# Changes to a nanobody against a Kazal-like domain-containing protein

The target is a Kazal-like domain-containing protein from Protacanthopterygii.

Target sequence: MFVCILNVVSLYQRQCFPMCYNYQLPGCPFNFEPVCGSNGVTYANECVLCDTIRETRRKILIVKCGPC

Starting nanobody, numbered sequentially along the chain: QVQLVESGGGLVQPRGSLRLSCAASGFTFPIVYMSWYRQAPGKEREMVSTIKISNGYTNYSDSVKGRFTISRDNAKNTVYLHMNSLKPEDTAVYYCNANTPEPVPWGQGTQVTVSS

All structures and outcomes here are a structural model's predictions, plausible but unconfirmed by measurement.

## Val32Leu/Thr100Tyr

In the starting nanobody, the first reference, CDR1's Val32 rested against target Asp51, Thr52 and Glu55, while CDR3's Thr100 grazed target Val41, Tyr43 and Thr52. Predicted binding was reduced. The model could not place this variant reliably, so crowding by the larger side chains was only a guess.

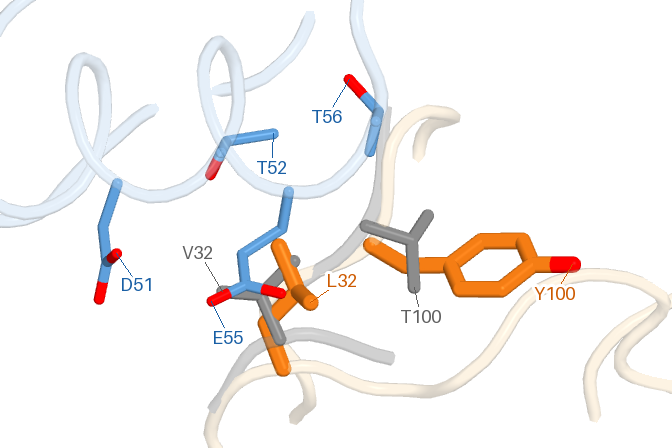
Val32Leu/Thr100Tyr near target Asp51, Thr52, Glu55 and Thr56, with old side chains gray, new ones orange and target residues blue. Each close-up shows one of several predicted models, with close polar atoms joined by dashes; the text counts only contacts that most of the models share.

## Asn55Ser/Asn99Gln

Asn55 in CDR2 hydrogen-bonded to the target's Pro26 backbone; Asn99 in CDR3 touched target Tyr43 and hydrogen-bonded to Thr52. Predicted binding was essentially unchanged. Ser55 kept its bond and Gln99 reached the target's Thr42 and Ala44 backbone, but binder Lys52 and Asn59 lost backbone bonds, perhaps offsetting that gain.

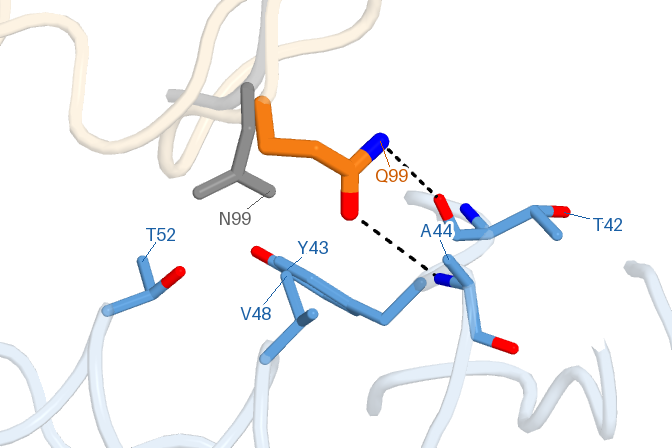
Asn99Gln near target Thr42, Tyr43, Ala44, Val48 and Thr52.

## Phe29Glu/Pro101Ala

Phe29 in CDR1 leaned on target Arg58. Pro101 in CDR3 contacted target Thr52, Thr56 and Arg58, with a backbone hydrogen bond to Asn39. The variant was more likely to bind, by the model, and became the reference. Glu29 formed a salt bridge with Arg58, while Ala101 gave up only the Thr52 contact. Charge pairing, a smaller residue beside the target's helix, or both may have helped.

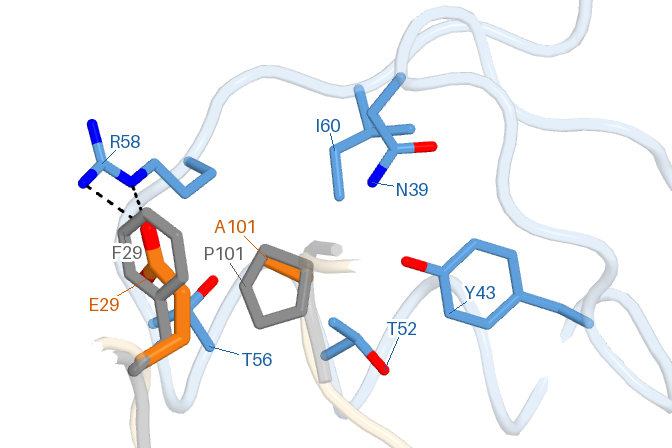
Phe29Glu/Pro101Ala near target Asn39, Thr52, Thr56 and Arg58.

## Asn55Ser/Ala101Pro

Binder Asn55 bonded to the target's Pro26 backbone, and Ala101 met target Asn39, Thr56 and Arg58. Predicted binding was greatly reduced. The contacts did not explain this: all survived, and Pro101 regained target Thr52. Because Ser55 had appeared in a neutral variant, the rigid proline was the likelier, though unproven, cause.

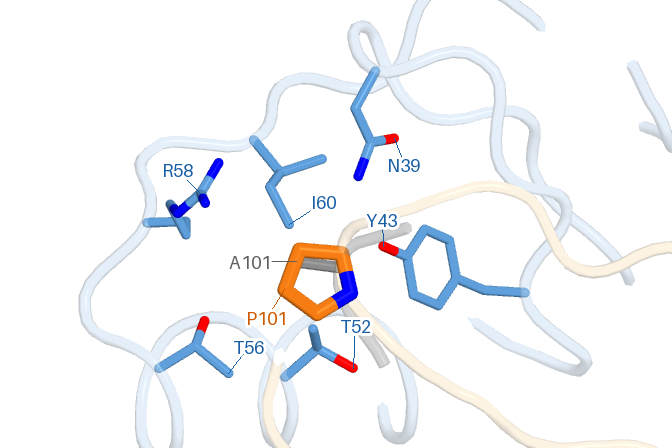
Ala101Pro near target Asn39, Thr52, Thr56 and Arg58.

## Tyr33Leu

Tyr33 in CDR1 packed against target Cys28, Val48 and Asp51, hydrogen-bonding to Asp51 and the Cys28 backbone. With leucine, the nanobody was less likely to bind, by the model. Only the Val48 contact remained, probably because leucine lacks tyrosine's reach and hydroxyl.

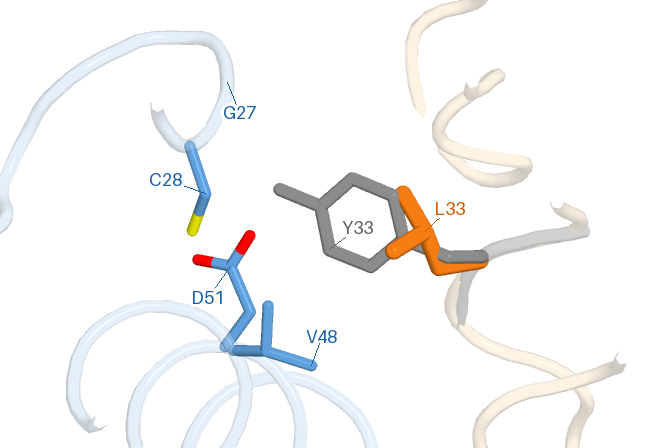
Tyr33Leu near target Cys28, Val48 and Asp51.

## Thr50Val/Tyr57Trp

In CDR2, Thr50 touched target Phe30, and Tyr57 lay over target Pro26 and Gly27. Predicted binding improved, and both changes were carried forward. Val50 still met Phe30, and Trp57 extended to target Cys28. Binder Tyr33 also picked up Phe30 as Asn59 and Ser61 left it. More nonpolar cover plausibly suited this loop, though neither change was tested alone.

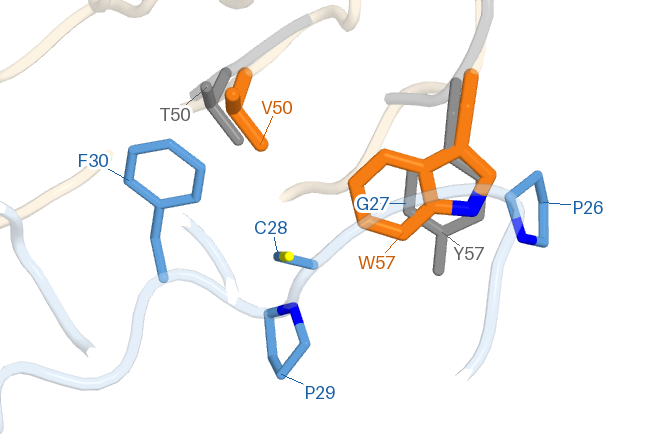
Thr50Val/Tyr57Trp along target Pro26, Gly27, Cys28 and Phe30.

## Ser54Arg/Glu102Gln

CDR2's Ser54 hydrogen-bonded to target Glu55, while CDR3's Glu102 only brushed target Val41. Predicted binding stayed about level. Arg54 formed a salt bridge with Glu55, and Gln102 remained peripheral. Binder Lys52 already paired with Glu55, so another positive charge may have added little.

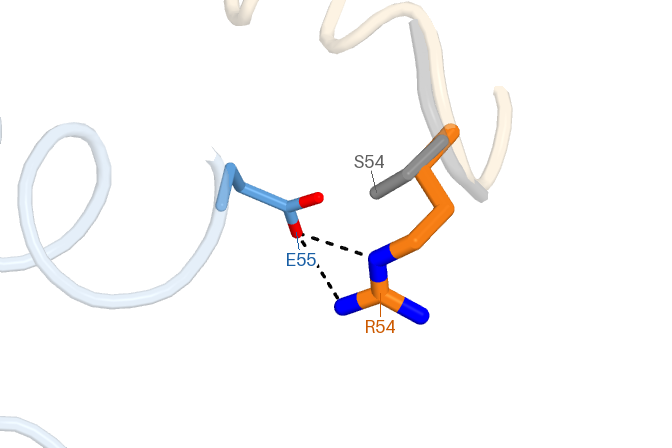
Ser54Arg beside target Glu55.

## Tyr33Asn/Asn55Arg

Binder Tyr33 spanned target Cys28, Phe30, Val48 and Asp51, and Asn55 bonded to the target's Pro26 backbone. These changes reduced predicted binding. Neither new residue held a lasting contact, and binder Lys52 lost its salt bridge to target Glu55. Asparagine was probably too short to replace tyrosine, although Arg55 may have shared the blame.

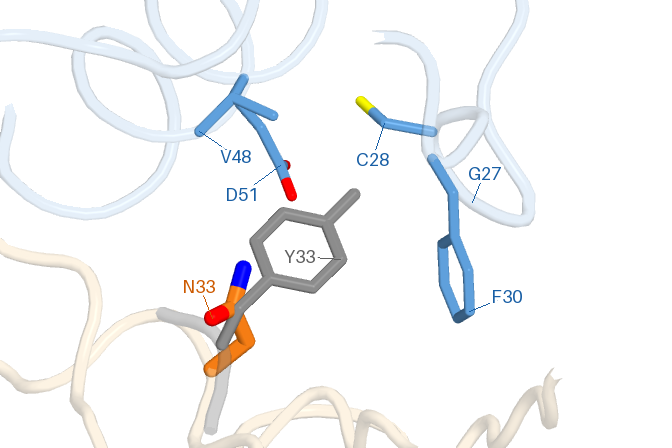
Tyr33Asn near target Cys28, Phe30, Val48 and Asp51.

## Asn99Gln

In the reference, Asn99 touched target Tyr43 and Val48 and hydrogen-bonded to Thr52. Lengthening it left predicted binding about the same. Gln99 lay against target Phe30 and Val48 without that bond, suggesting that the bond was replaceable.

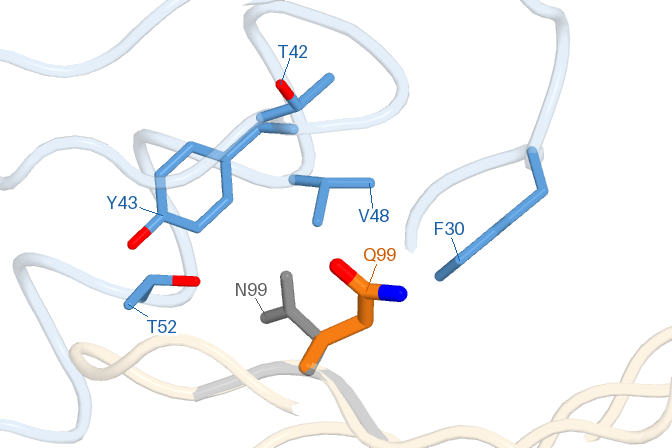
Asn99Gln near target Phe30, Tyr43, Val48 and Thr52.

## Asn99Val

Valine next replaced the same asparagine, with its contacts to target Tyr43, Val48 and Thr52. By the model, this variant was more likely to bind, making it the new reference. Val99 packed against target Phe30, Tyr43 and Val48 together. That hydrophobic patch apparently preferred a compact nonpolar side chain to either amide, even without the Thr52 bond.

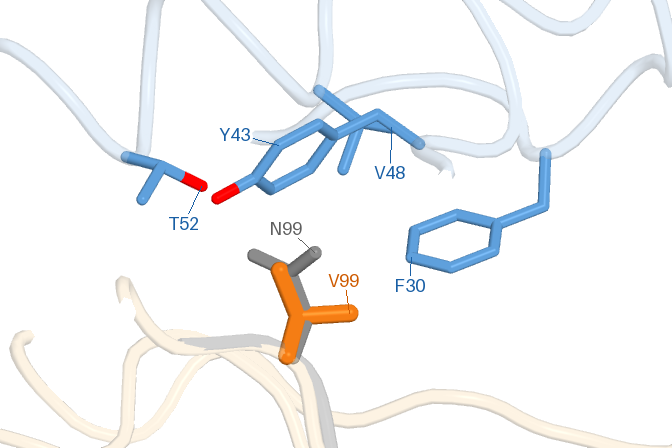
Asn99Val near target Phe30, Tyr43, Val48 and Thr52.

## Tyr33Phe/Ser54Asn

Binder Tyr33 touched target Phe30 and hydrogen-bonded to Asp51 and the Cys28 backbone; Ser54 bonded to target Glu55. Predicted binding was reduced. Asn54 kept its bond, but Phe33 could only pack, against target Cys28, Val48 and Asp51. The missing hydroxyl was a likely cause, though binder Lys52 also lost its bridge to Glu55.

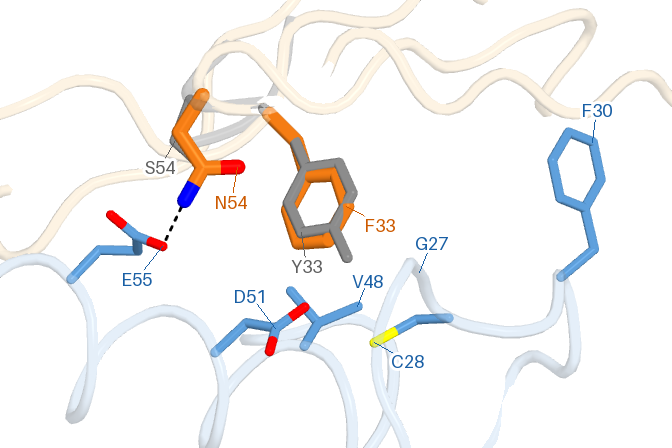
Tyr33Phe/Ser54Asn near target Cys28, Val48, Asp51 and Glu55.

## Tyr33Phe/Glu102Ile

This pair replaced Tyr33, bonded to target Cys28 and Asp51, and Glu102, at the fringe of target Val41. The variant was much less likely to bind, by the model. Both hydrogen bonds vanished again, and binder Val99 lost target Phe30. Ile102 scarcely met the target, so the contacts left the steeper drop unexplained.

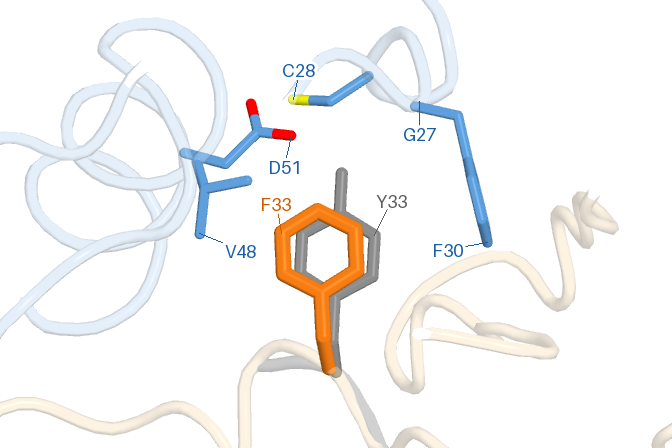
Tyr33Phe near target Cys28, Phe30, Val48 and Asp51.

## Glu29Tyr/Glu102Met

Binder Glu29 formed a salt bridge with target Arg58, and Glu102 skimmed target Val41. Replacing both left predicted binding roughly unchanged. Tyr29 packed against Arg58, while Met102 stayed marginal. An aromatic ring could apparently substitute for the charge, which cast doubt on the salt bridge as the source of the earlier gain.

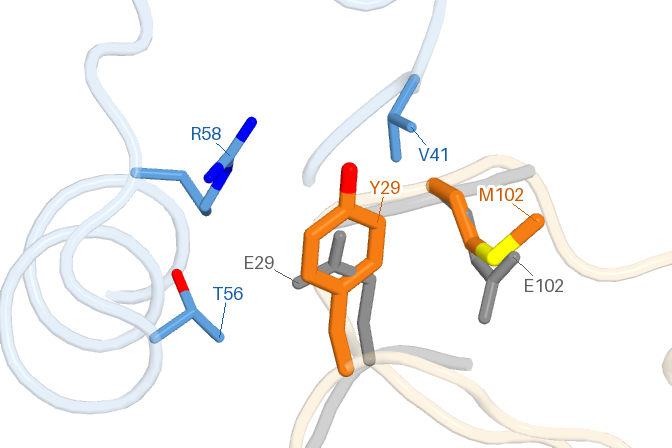
Glu29Tyr/Glu102Met near target Val41, Thr56 and Arg58.

## Trp57Lys

Binder Trp57 covered target Pro26, Gly27 and Cys28. Lysine there reduced predicted binding. It reached only Pro26, and binder Val99 lost target Phe30. A flexible, charged chain was presumably a poor substitute for a broad ring on this uncharged stretch.

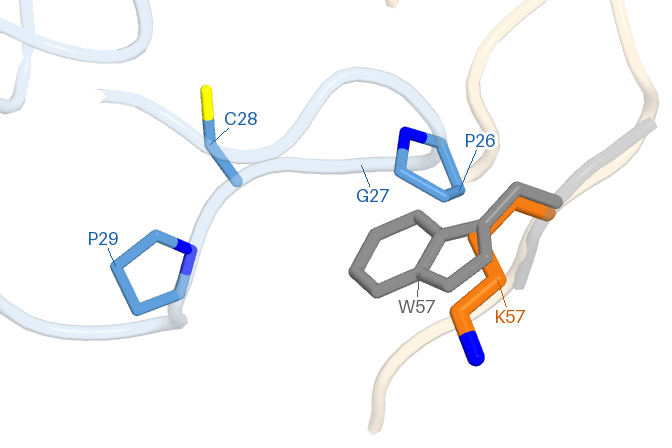
Trp57Lys beside target Pro26, Gly27 and Cys28.

## Ser54Tyr/Pro103Tyr

Binder Ser54 bonded to target Glu55, and CDR3's Pro103 sat against target Val41. Predicted binding fell sharply. Tyr54 touched Glu55 without bonding, Tyr103 hardly reached Val41, and binder Tyr33 and Val99 both lost target Phe30. The bulky rings may have shifted the interface, outweighing a new salt bridge from binder Glu102 to target Arg58.

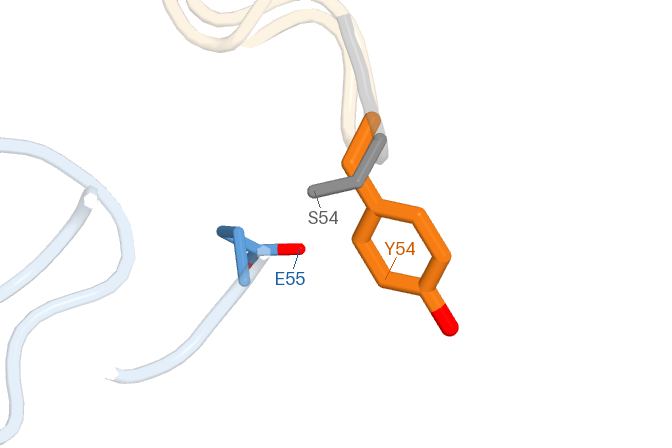
Ser54Tyr beside target Glu55.

## Ser54Thr/Pro103Met

The same partners of target Glu55 and Val41 became threonine and methionine. The model rated this variant less likely to bind. Thr54 preserved the hydrogen bond, whereas Met103 largely lost Val41. That pointed toward the loss of proline, which may shape CDR3, but did not isolate it.

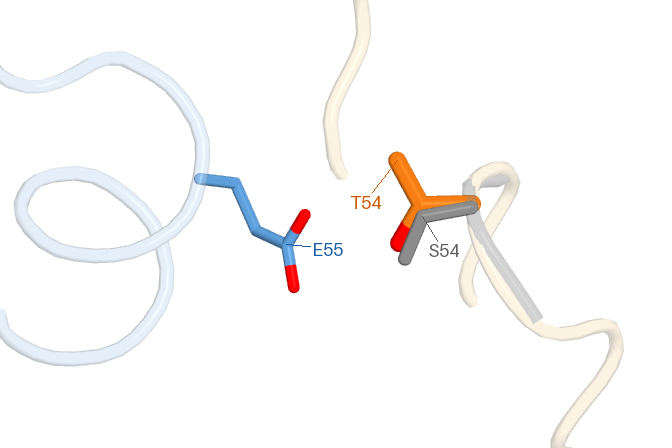
Ser54Thr beside target Glu55.

## Trp57Ser/Thr100Leu

Binder Trp57 lay across target Pro26 to Cys28, and Thr100's backbone hydrogen-bonded to target Tyr43. Predicted binding was reduced. Leu100 retained that bond, but Ser57 touched only Pro26. As with lysine, lost coverage of the loop was the probable reason, although leucine may have contributed.

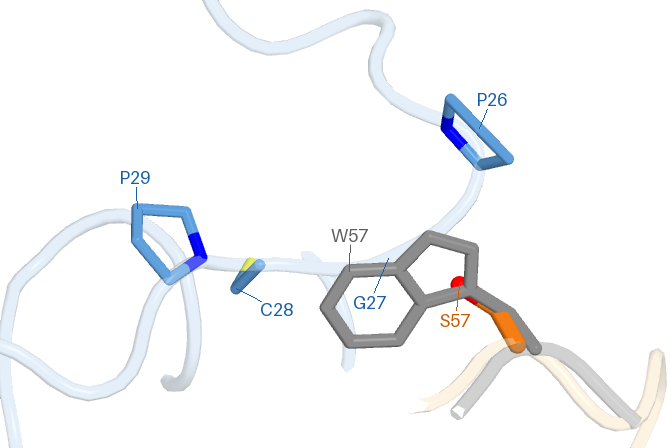
Trp57Ser beside target Pro26, Gly27 and Cys28.

## Tyr33Pro

Binder Tyr33 linked target Cys28, Phe30 and Asp51. Proline made the nanobody less likely to bind, by the model. It held no persistent contact, and binder Val99 again lost target Phe30, suggesting that tyrosine also supported nearby packing.

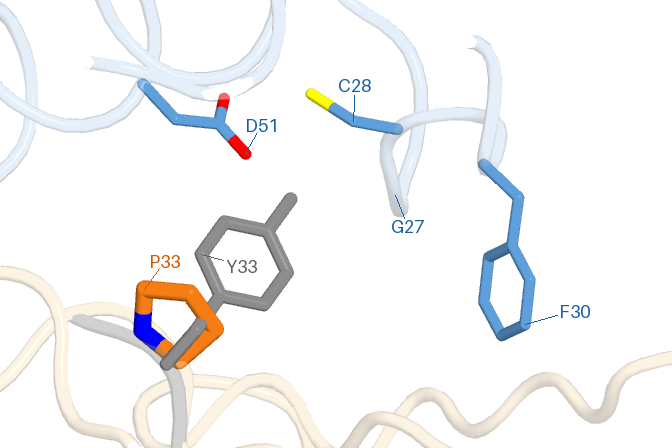
Tyr33Pro near target Cys28, Phe30 and Asp51.

## The final design and what the predictions favor

The best design carried Phe29Glu/Thr50Val/Tyr57Trp/Asn99Val/Pro101Ala. Its predicted binding was greatly improved over the start, with a confidently modelled interface.

Final sequence: QVQLVESGGGLVQPRGSLRLSCAASGFTEPIVYMSWYRQAPGKEREMVSVIKISNGWTNYSDSVKGRFTISRDNAKNTVYLHMNSLKPEDTAVYYCNAVTAEPVPWGQGTQVTVSS

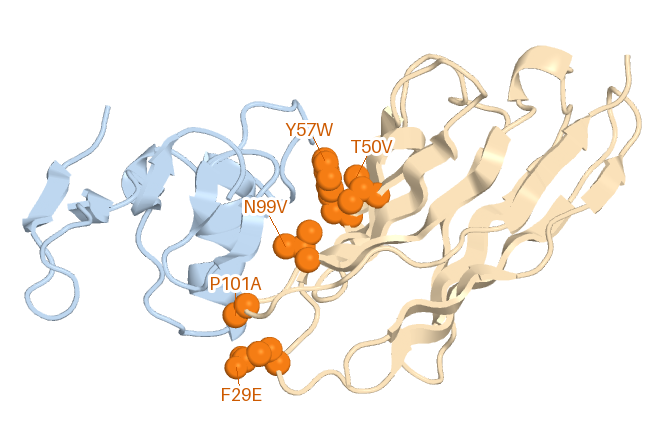
The final complex, with the target pale blue, the binder pale orange and changed side chains as orange spheres.

The predictions favor nonpolar cover on the target's Pro26 to Phe30 loop and neighboring Tyr43 and Val48: a broad aromatic at binder position 57, valine at 99 and possibly valine at 50. They consistently favor tyrosine at 33, whose hydroxyl can bond to target Cys28 and Asp51.

Binder Lys52, never varied, paired with target Asp51 and Glu55, with a hydrogen-bond donor at 54 alongside. Position 29 accepted glutamate or tyrosine against target Arg58. In CDR3, paired changes tentatively favor alanine at 101 and proline at 103.

The changes to avoid, by the model, are replacing Tyr33, putting a small or charged residue at 57, restoring proline at 101, and enlarging 32 and 100, or 54 and 103, together.